Antibody Fv variants against a ubiquitin-like domain-containing protein from Halobacteria

The target is a ubiquitin-like domain-containing protein from Halobacteria; the stretch shown may be one domain of it.

Target sequence: MAQIVTVDGQEIPIEEDTTAAELKEQASLDENAVLTYRGENGFESLNDDDIVAEHVDSETQLTPQPLADDNVFGGQ

Starting antibody Fv, heavy and light chains, each numbered sequentially as shown: VH: EVQLVESGGGLIQPGGSLRLSCAASGLTFSDYWMSWVRQAPGKGLEWVSVIANSGWTNYADSVKGRFTISRDNSKNTLYLQMNSLRAEDTAVYYCARLLNYLDSWGQGTLVTVSS VL: DIQMTQSPSSLSASVGDRVTITCQASQDIDDELNWYQQKPGKAPKLLIYDADNLHTGVPSRFSGSGSGTDFTFTISSLQPEDIATYYCQQGLIPSATFGQGTRLEIK

Here is the predicted structure of the unmutated complex.
Amino acid sequence: MAQIVTVDGQEIPIEEDTTAAELKEQASLDENAVLTYRGENGFESLNDDDIVAEHVDSETQLTPQPLADDNVFGGQ
Amino acid sequence: EVQLVESGGGLIQPGGSLRLSCAASGLTFSDYWMSWVRQAPGKGLEWVSVIANSGWTNYADSVKGRFTISRDNSKNTLYLQMNSLRAEDTAVYYCARLLNYLDSWGQGTLVTVSS
Amino acid sequence: DIQMTQSPSSLSASVGDRVTITCQASQDIDDELNWYQQKPGKAPKLLIYDADNLHTGVPSRFSGSGSGTDFTFTISSLQPEDIATYYCQQGLIPSATFGQGTRLEIK
Repeated sequence: MAQIVTVDGQEIPIEEDTTAAELKEQASLDENAVLTYRGENGFESLNDDDIVAEHVDSETQLTPQPLADDNVFGGQ
Repeated sequence: EVQLVESGGGLIQPGGSLRLSCAASGLTFSDYWMSWVRQAPGKGLEWVSVIANSGWTNYADSVKGRFTISRDNSKNTLYLQMNSLRAEDTAVYYCARLLNYLDSWGQGTLVTVSS
Repeated sequence: DIQMTQSPSSLSASVGDRVTITCQASQDIDDELNWYQQKPGKAPKLLIYDADNLHTGVPSRFSGSGSGTDFTFTISSLQPEDIATYYCQQGLIPSATFGQGTRLEIK
């Protein structure tokens, strides 16, 4: 076990190569959710292929957000 | 030295549409998250929408399905397309840069929705 | 969504008074609460970020405290130029919800 991260208040163990897509699956989140966190210079978001451990530490809280497509009703 | 200037406000009838613009200068616009915040006359601040530098967006429940936030990084401009306007959308609309907080604000543009 | 409840809605105080405004979040937001000042006819201005950090150029008579759900904003010695409406705003997530505001007047 390389690290524990917090997703919406829930602690989840991850490996050093765990992607954001894999973390969403481990946390039972919608695959279309966007993980966000407070970064050094403002809010940040993770792409599905980002390696989570390269972006956050154990003190960082990740928050799931709705899909980046702003047309919830228009189906884009 | 960040400057944000809103435009496109005016008087419109219920059910109408308006597009607001926010021209940004003094920053590398494409690096930043941007937000719209509105204020009805004599009322408090109400968050409306946010757009990430990546293009991710979110909306207040009161405007979902009617408003669309967008950006054109080549023009350093933020937009708010407002459709199906209602009287309760009457407000001064501010654009603001979102760091971990809203650090730079425009002066606002007034939208009045009235019969 | 995270709701912010601010009190009082208005208050009147004399120059030199200590003024206290409170803000309550509907859920734990750690220390991620910001305070803004809005003078009549002007855009809001950031005063305090992350509960207790003064933004650059903000006078030291302004302060903030709290964590979790309960937060306090204080003006230690009220000045005439502090006539404004004050807002708290949660900074935990990008949907930047605000308290209802507190209108401050000088007697």

All structures and binding outcomes on this page are computed by a structure prediction model; no assay has measured any of them.

The first variant puts phenylalanine in place of heavy Leu98 and valine in place of light Gly91. Leu98 packs against target Phe43, and Gly91 makes a backbone hydrogen bond to target Arg38. Here's my read on the pair: probably a loss in affinity, and a large one. The parent sequence stays as it was. The model settles on no reliable placement for either new residue, so the contacts cannot say which mutation does the harm, or how.

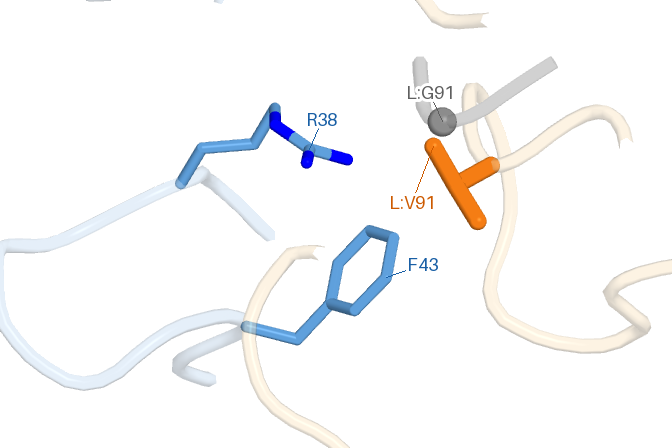
Close-up of valine in place of light Gly91, with the old side chain in gray, the new one in orange, and target Arg38 and Phe43 in blue. Only one of the repeated predictions is pictured each time, with dashes for its possible hydrogen bonds; a bond that most other predictions lack is treated as absent in the text.

The next variant carries serine in place of heavy Ala52, which has no steady contact with the target, and valine in place of light Pro94, which packs on target Phe43. Scored against the parent sequence, its predicted binding is judged better, and both mutations are carried forward. Ser52 still makes no steady contact. Val94 keeps Phe43, adds packing on target Gln65 and gains a backbone hydrogen bond to it. The pose also shifts: heavy Asn100 now bonds to the side chain of Arg38, while the Gly91 backbone bond is lost. The new hold on Gln65 is a likely contributor, though the two mutations are not tested apart.

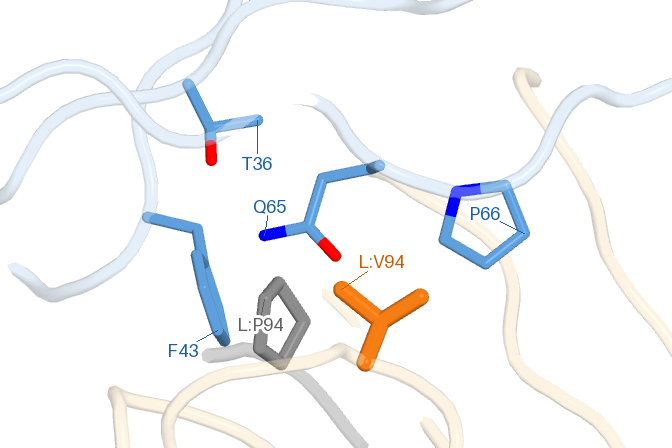
Close-up of valine in place of light Pro94, with target Thr36, Phe43, Gln65 and Pro66.

Now tyrosine replaces heavy Trp56, which packs on target Val34, Leu67 and Ala68, and methionine replaces light Ile93, which packs on target Pro66. This variant binds the target better, probably, and becomes the new parent sequence. Tyr56 packs on Val34 and Ser45 and hydrogen-bonds to Asn47; Met93 covers Gln65 as well as Pro66. Tyrosine is both aromatic and polar, which may suit this mixed patch, but Met93 could share the credit.

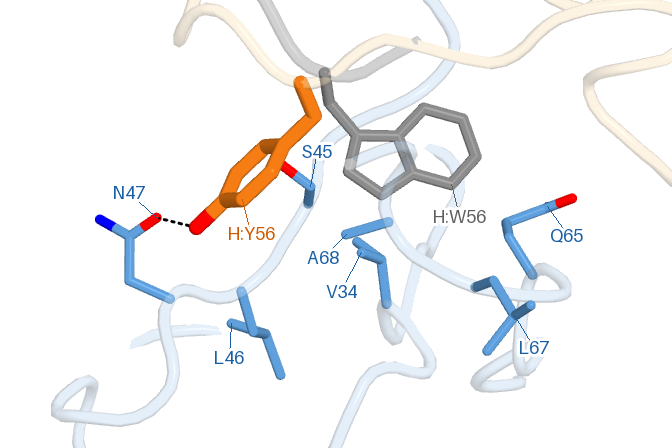
Close-up of tyrosine in place of heavy Trp56, with target Val34, Ser45, Leu46, Asn47, Gln65, Leu67 and Ala68.

Phenylalanine in place of heavy Leu99 is paired with leucine in place of light Val94. Leu99 shares a backbone-to-backbone hydrogen bond with target Phe43; Val94 packs on Phe43 and Gln65 and bonds to Gln65 through its backbone. The predicted result is a loss relative to the parent sequence, which is kept. Phe99 retains its backbone bond and adds packing on Asn41 and Gly42, and Leu94 repeats valine's contacts. Heavy Asn100, however, loses its bond to Arg38 and its packing on Phe43, which may be where the cost lies.

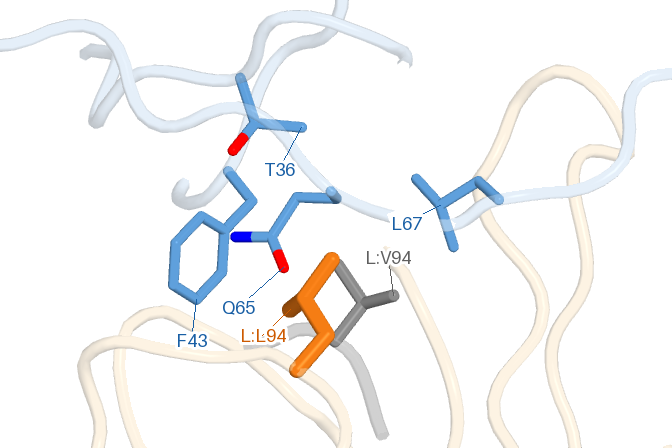
Close-up of leucine in place of light Val94, with target Thr36, Phe43, Gln65 and Leu67.

Arginine in place of heavy Thr57 comes with valine in place of light Glu32. Thr57 only grazes target Leu67 and Ala68, while Glu32 forms a salt bridge with Arg38. Predicted affinity for the target after these mutations: essentially unchanged, so the parent sequence stands. Arg57 lies loosely against Ala68 and Asp69, and Val32 has only slight contact with Arg38. Arginine's positive charge near acidic Asp69 may offset the lost salt bridge, but the contacts do not settle it.

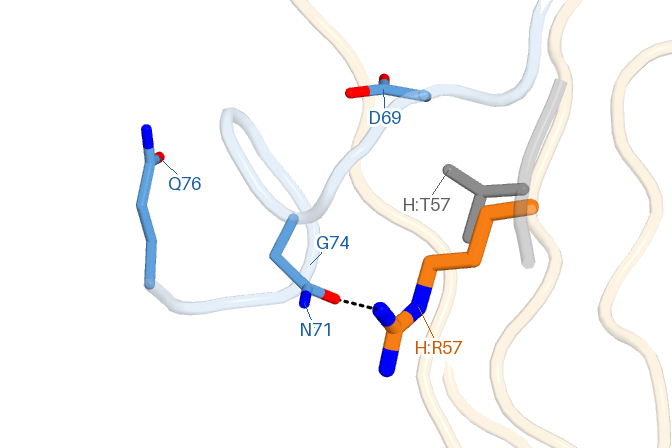
Close-up of arginine in place of heavy Thr57, with target Asp69, Asn71, Gly74 and Gln76.

The variant after that has isoleucine in place of heavy Asn100 and glutamate in place of light Gly91. Asn100 hydrogen-bonds to the side chain of Arg38 and the backbone of Phe43, and packs on Arg38, Gly42 and Phe43; Gly91 makes only marginal contact with Phe43. Should both mutations be made, recognition of the target is expected to deteriorate badly, and neither is kept. Ile100 still packs on Arg38 and Gly42, but its side chain cannot hydrogen-bond. Glu91 does gain a salt bridge with Arg38, which apparently fails to compensate.

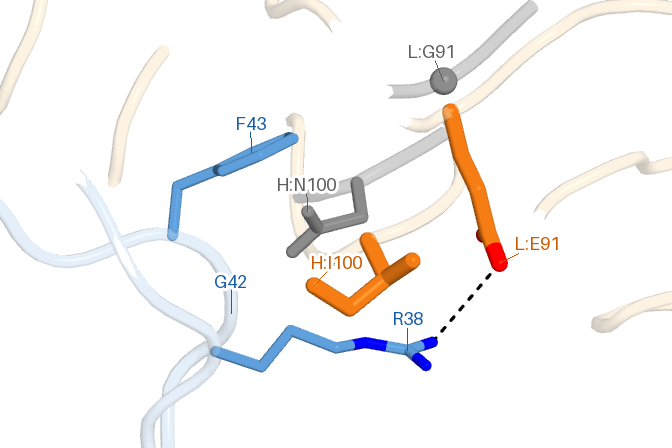
Close-up of isoleucine in place of heavy Asn100 and glutamate in place of light Gly91, with target Arg38, Gly42 and Phe43.

Tyrosine in place of heavy Leu99 is tried with glycine in place of light Leu92. Leu99 holds its backbone bond with Phe43; Leu92 packs on target Thr63 and makes a backbone hydrogen bond to Gln65. Here's my read on the combination: probably a loss in affinity, again large. The parent sequence is unchanged. No trustworthy placement emerges for either residue, so the fault cannot be assigned to one of them.

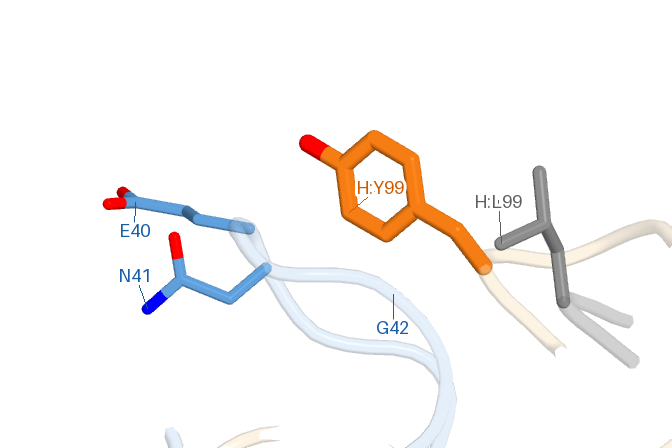
Close-up of tyrosine in place of heavy Leu99, with target Glu40, Asn41 and Gly42.

Next, arginine replaces heavy Tyr56, which packs on Val34 and Ser45 and bonds to Asn47, and lysine replaces light Gly91, still only marginally in contact with Phe43. Scored against the parent sequence, this variant's predicted binding is judged worse, and it is dropped. Arg56 keeps the Asn47 bond and packs on Val34, Leu67 and Ala68. Lys91 sits near Arg38, and repulsion between two positive charges is a plausible reason for the loss. The pose shifts too, and heavy Leu99 gives up its backbone bond with Phe43.

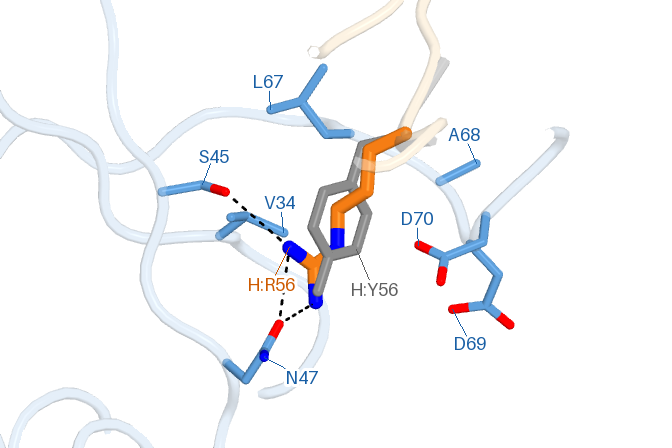
Close-up of arginine in place of heavy Tyr56, the old binder laid onto the new pose, with target Val34, Ser45, Asn47, Leu67, Ala68, Asp69 and Asp70.

Phenylalanine in place of heavy Trp33 is combined with tyrosine in place of heavy Leu99. Trp33 hydrogen-bonds to the backbone of Phe43 and packs on Phe43 and Ser45; Leu99 has its backbone bond with Phe43. This variant binds the target better, probably, and both mutations enter the parent sequence. Phe33 packs on Phe43 and Glu44. Tyr99 keeps the backbone bond and adds packing on Asn41 and Gly42. Elsewhere, heavy Asp31 now packs on Asn41 and heavy Thr57 bonds to Asp70. The wider contact from Tyr99 probably helps, though Phe33 changes alongside it.

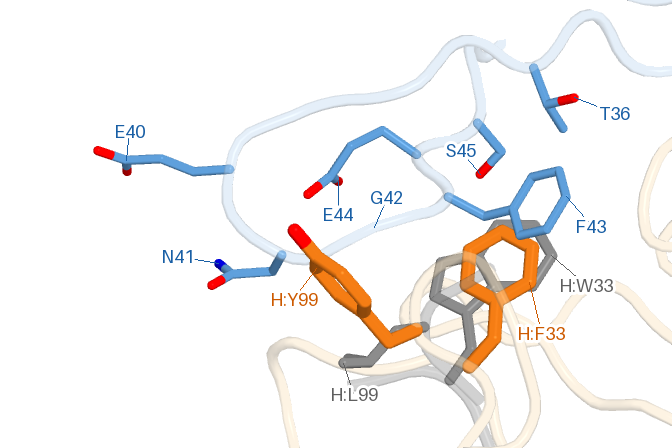
Close-up of phenylalanine in place of heavy Trp33 and tyrosine in place of heavy Leu99, with target Thr36, Glu40, Asn41, Gly42, Phe43, Glu44 and Ser45.

The following variant sets phenylalanine in place of heavy Val50, which only skims Leu67, and asparagine in place of heavy Tyr99, with the contacts just described. Its predicted binding shows a loss relative to the parent sequence, which is retained. Phe50 merely skims Pro66 and Leu67. Asn99 hydrogen-bonds to the backbone of Gly42 but loses both the packing and the backbone bond with Phe43. A smaller, non-aromatic side chain probably covers this stretch less well.

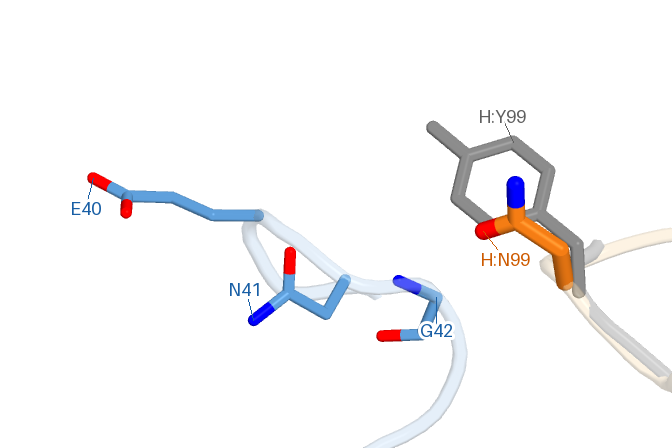
Close-up of asparagine in place of heavy Tyr99, with target Glu40, Asn41 and Gly42.

Glutamine in place of heavy Asp31 is joined by tyrosine in place of light Gly91. Asp31 packs on Asn41, and Gly91 in this parent sequence makes a backbone hydrogen bond to Arg38. Predicted affinity for the target after the change: sharply reduced, so neither mutation is adopted. Gln31 finds no steady contact. Tyr91 packs on Arg38 and Phe43, but the backbone bond disappears, and the Thr57 bond to Asp70 goes as well. Tyrosine's bulk may be poorly tolerated where glycine fits.

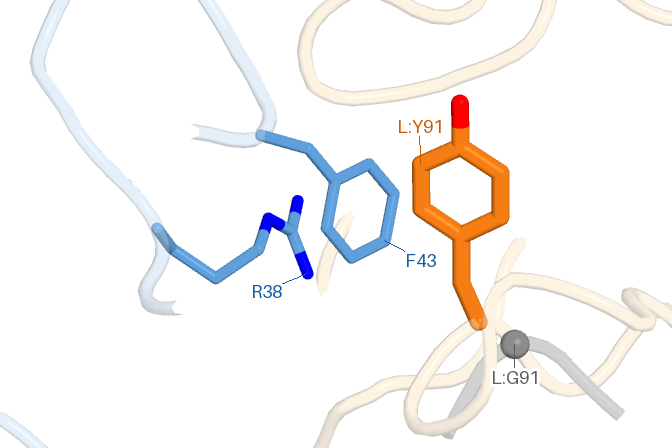
Close-up of tyrosine in place of light Gly91, with target Arg38 and Phe43.

Glutamine in place of heavy Phe33 is tested with aspartate in place of heavy Asn58. Phe33 packs on Phe43 and Glu44; Asn58 packs on Pro66 and its side chain bonds to the Pro66 backbone. Should these be made, recognition of the target is predicted to deteriorate by a wide margin, and the parent sequence remains. Gln33 forms hydrogen bonds to the backbones of Asn41 and Phe43 and packs on Gly42, while Asp58 has no steady contact. The pose shifts, costing Tyr56 its bond to Asn47. Losing an aromatic ring against Phe43 may matter, but the Asn58 contacts vanish at the same time.

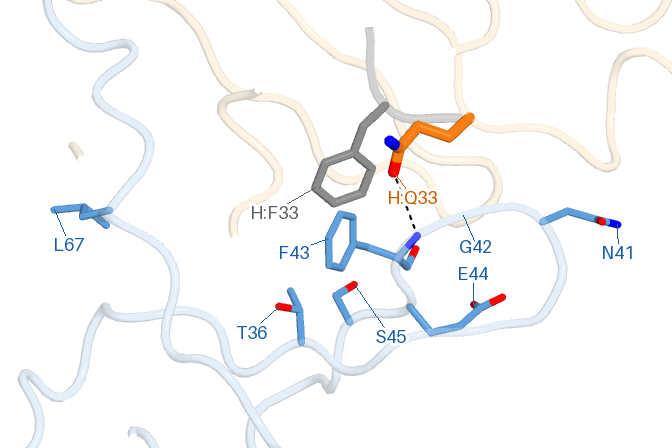
Close-up of glutamine in place of heavy Phe33, with target Thr36, Asn41, Gly42, Phe43, Glu44, Ser45 and Leu67.

Isoleucine in place of heavy Leu98 accompanies tryptophan in place of heavy Asn100. Leu98 packs on Phe43; Asn100 packs on Arg38 and hydrogen-bonds to it. Here's my read on the two: probably no real difference, and the parent sequence is not replaced. Ile98, of similar size and greasiness, still packs on Phe43. Trp100 packs on Arg38 and Gly42 and bonds to the backbone of Gly39, so one polar contact appears to be traded for another.

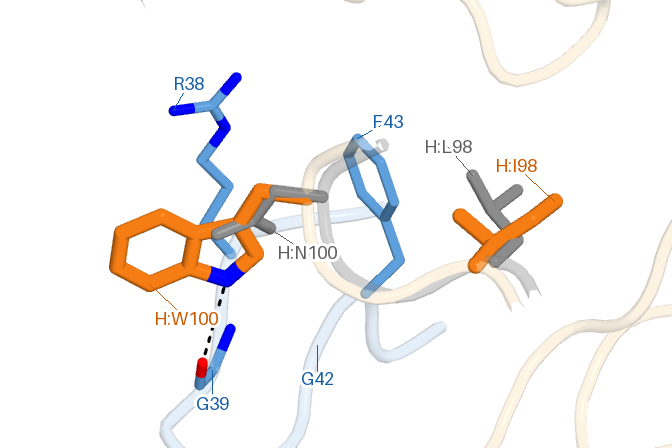
Close-up of tryptophan in place of heavy Asn100 and isoleucine in place of heavy Leu98, with target Arg38, Gly39, Gly42 and Phe43.

Histidine in place of heavy Asn100 is combined with alanine in place of light Val94. Asn100 has the Arg38 contacts above, and Val94 packs on Phe43, Gln65 and Leu67 with a backbone bond to Gln65. Scored against the parent sequence, the variant's predicted binding is judged worse, and it goes no further. His100 packs on Arg38 and Gly42 without a hydrogen bond. Ala94 retains only the backbone bond, and light Met93 loses its packing on Gln65 and Pro66. Alanine is probably too small to fill valine's place, though His100 may add to the loss.

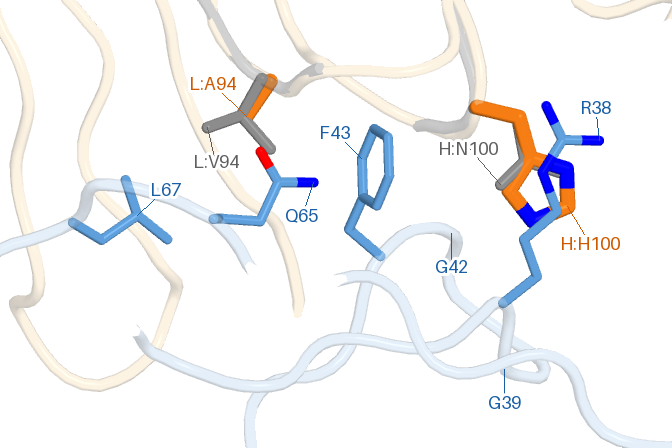
Close-up of histidine in place of heavy Asn100 and alanine in place of light Val94, with target Arg38, Gly39, Gly42, Phe43, Gln65 and Leu67.

Glutamine in place of light Met93 is paired with proline in place of light Val94. Met93 packs on Gln65 and Pro66, and Val94 has the contacts just given. This variant binds the target much worse, probably, and is set aside. Gln93 touches Phe43 and Gln65 only lightly. Pro94 packs on Phe43 and Gln65 but lacks the backbone bond to Gln65, as it does in the starting design. The pose shifts, and Tyr56 loses Ser45 and Asn47. The missing backbone bond is a likely part of the cost, with Gln93 a possible partner in it.

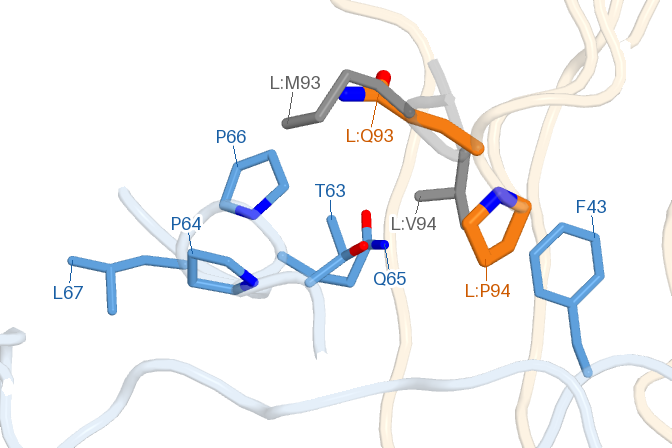
Close-up of proline in place of light Val94 and glutamine in place of light Met93, with target Phe43, Thr63, Pro64, Gln65, Pro66 and Leu67.

Leucine in place of heavy Asn53 comes with isoleucine in place of heavy Gly55. Asn53 lies loosely by Glu44 and Ser45, and Gly55 just reaches Ala68. The predicted result is a heavy loss relative to the parent sequence, which is kept. Neither new side chain finds a steady contact. The pose shifts, and Tyr56 swaps its contacts with Ser45, Asn47 and Ala68 for Gln65 and the Pro66 backbone. Added bulk beside Tyr56 may be what displaces it.

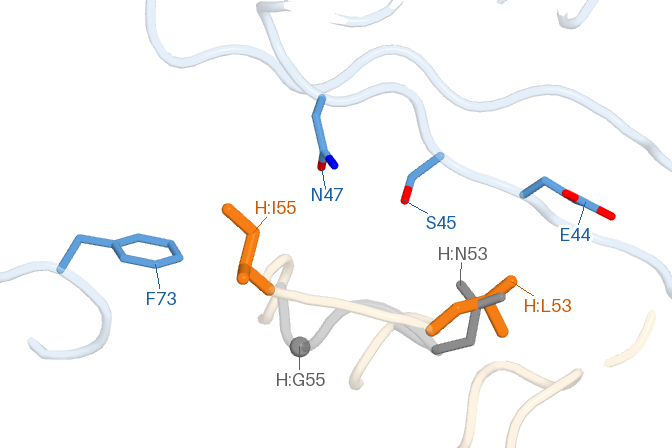
Close-up of isoleucine in place of heavy Gly55 and leucine in place of heavy Asn53, with target Glu44, Ser45, Asn47 and Phe73.

The best design overall is the parent sequence that combines heavy Phe33, Ser52, Tyr56 and Tyr99 with light Met93 and Val94. It is predicted to bind far better than the starting design.

Final design, heavy and light chains: VH: EVQLVESGGGLIQPGGSLRLSCAASGLTFSDYFMSWVRQAPGKGLEWVSVISNSGYTNYADSVKGRFTISRDNSKNTLYLQMNSLRAEDTAVYYCARLYNYLDSWGQGTLVTVSS VL: DIQMTQSPSSLSASVGDRVTITCQASQDIDDELNWYQQKPGKAPKLLIYDADNLHTGVPSRFSGSGSGTDFTFTISSLQPEDIATYYCQQGLMVSATFGQGTRLEIK

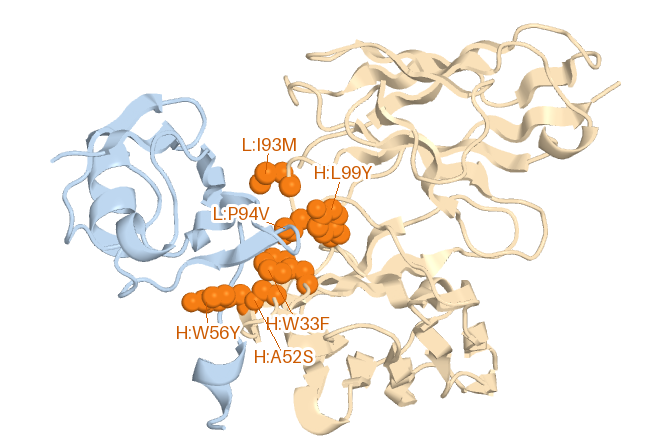
The whole final complex, target in pale blue and binder in pale orange, with the side chains that differ from the start as orange spheres.

What this target wants, as far as the predictions go, is a binder that grips Phe43 and its neighbors while answering the charge on Arg38. Around Phe43, they favor an aromatic residue at heavy 33 and a mid-sized aliphatic one at heavy 98, where leucine and isoleucine look interchangeable. Heavy 99 does best as tyrosine in the final setting, but the same residue fares badly when paired with glycine at light 92, so its value depends on context.

Heavy 56 favors tyrosine, which packs along the patch from Val34 to Asp69 and bonds to Asn47. Next to it, large greasy residues at heavy 53 and 55 are best avoided. Asn58 is worth keeping for its hold on Pro66, though its replacement is only tested together with a change at 33.

Facing Arg38, heavy 100 favors a side chain that keeps a hydrogen bond in the model: asparagine and tryptophan do, while isoleucine and histidine do not and come with losses. Light 91 is best left as glycine, since valine, glutamate, lysine and tyrosine all appear in losing variants, each with a second mutation. Light Glu32 offers a fitting negative charge, but its loss is tolerated in one variant, so it does not look essential.

Along Gln65 and Pro66, light 94 favors valine over proline, alanine and probably leucine, and light 93 favors methionine. Both suit a greasy side chain of moderate size, with the backbone at 94 free to bond to Gln65.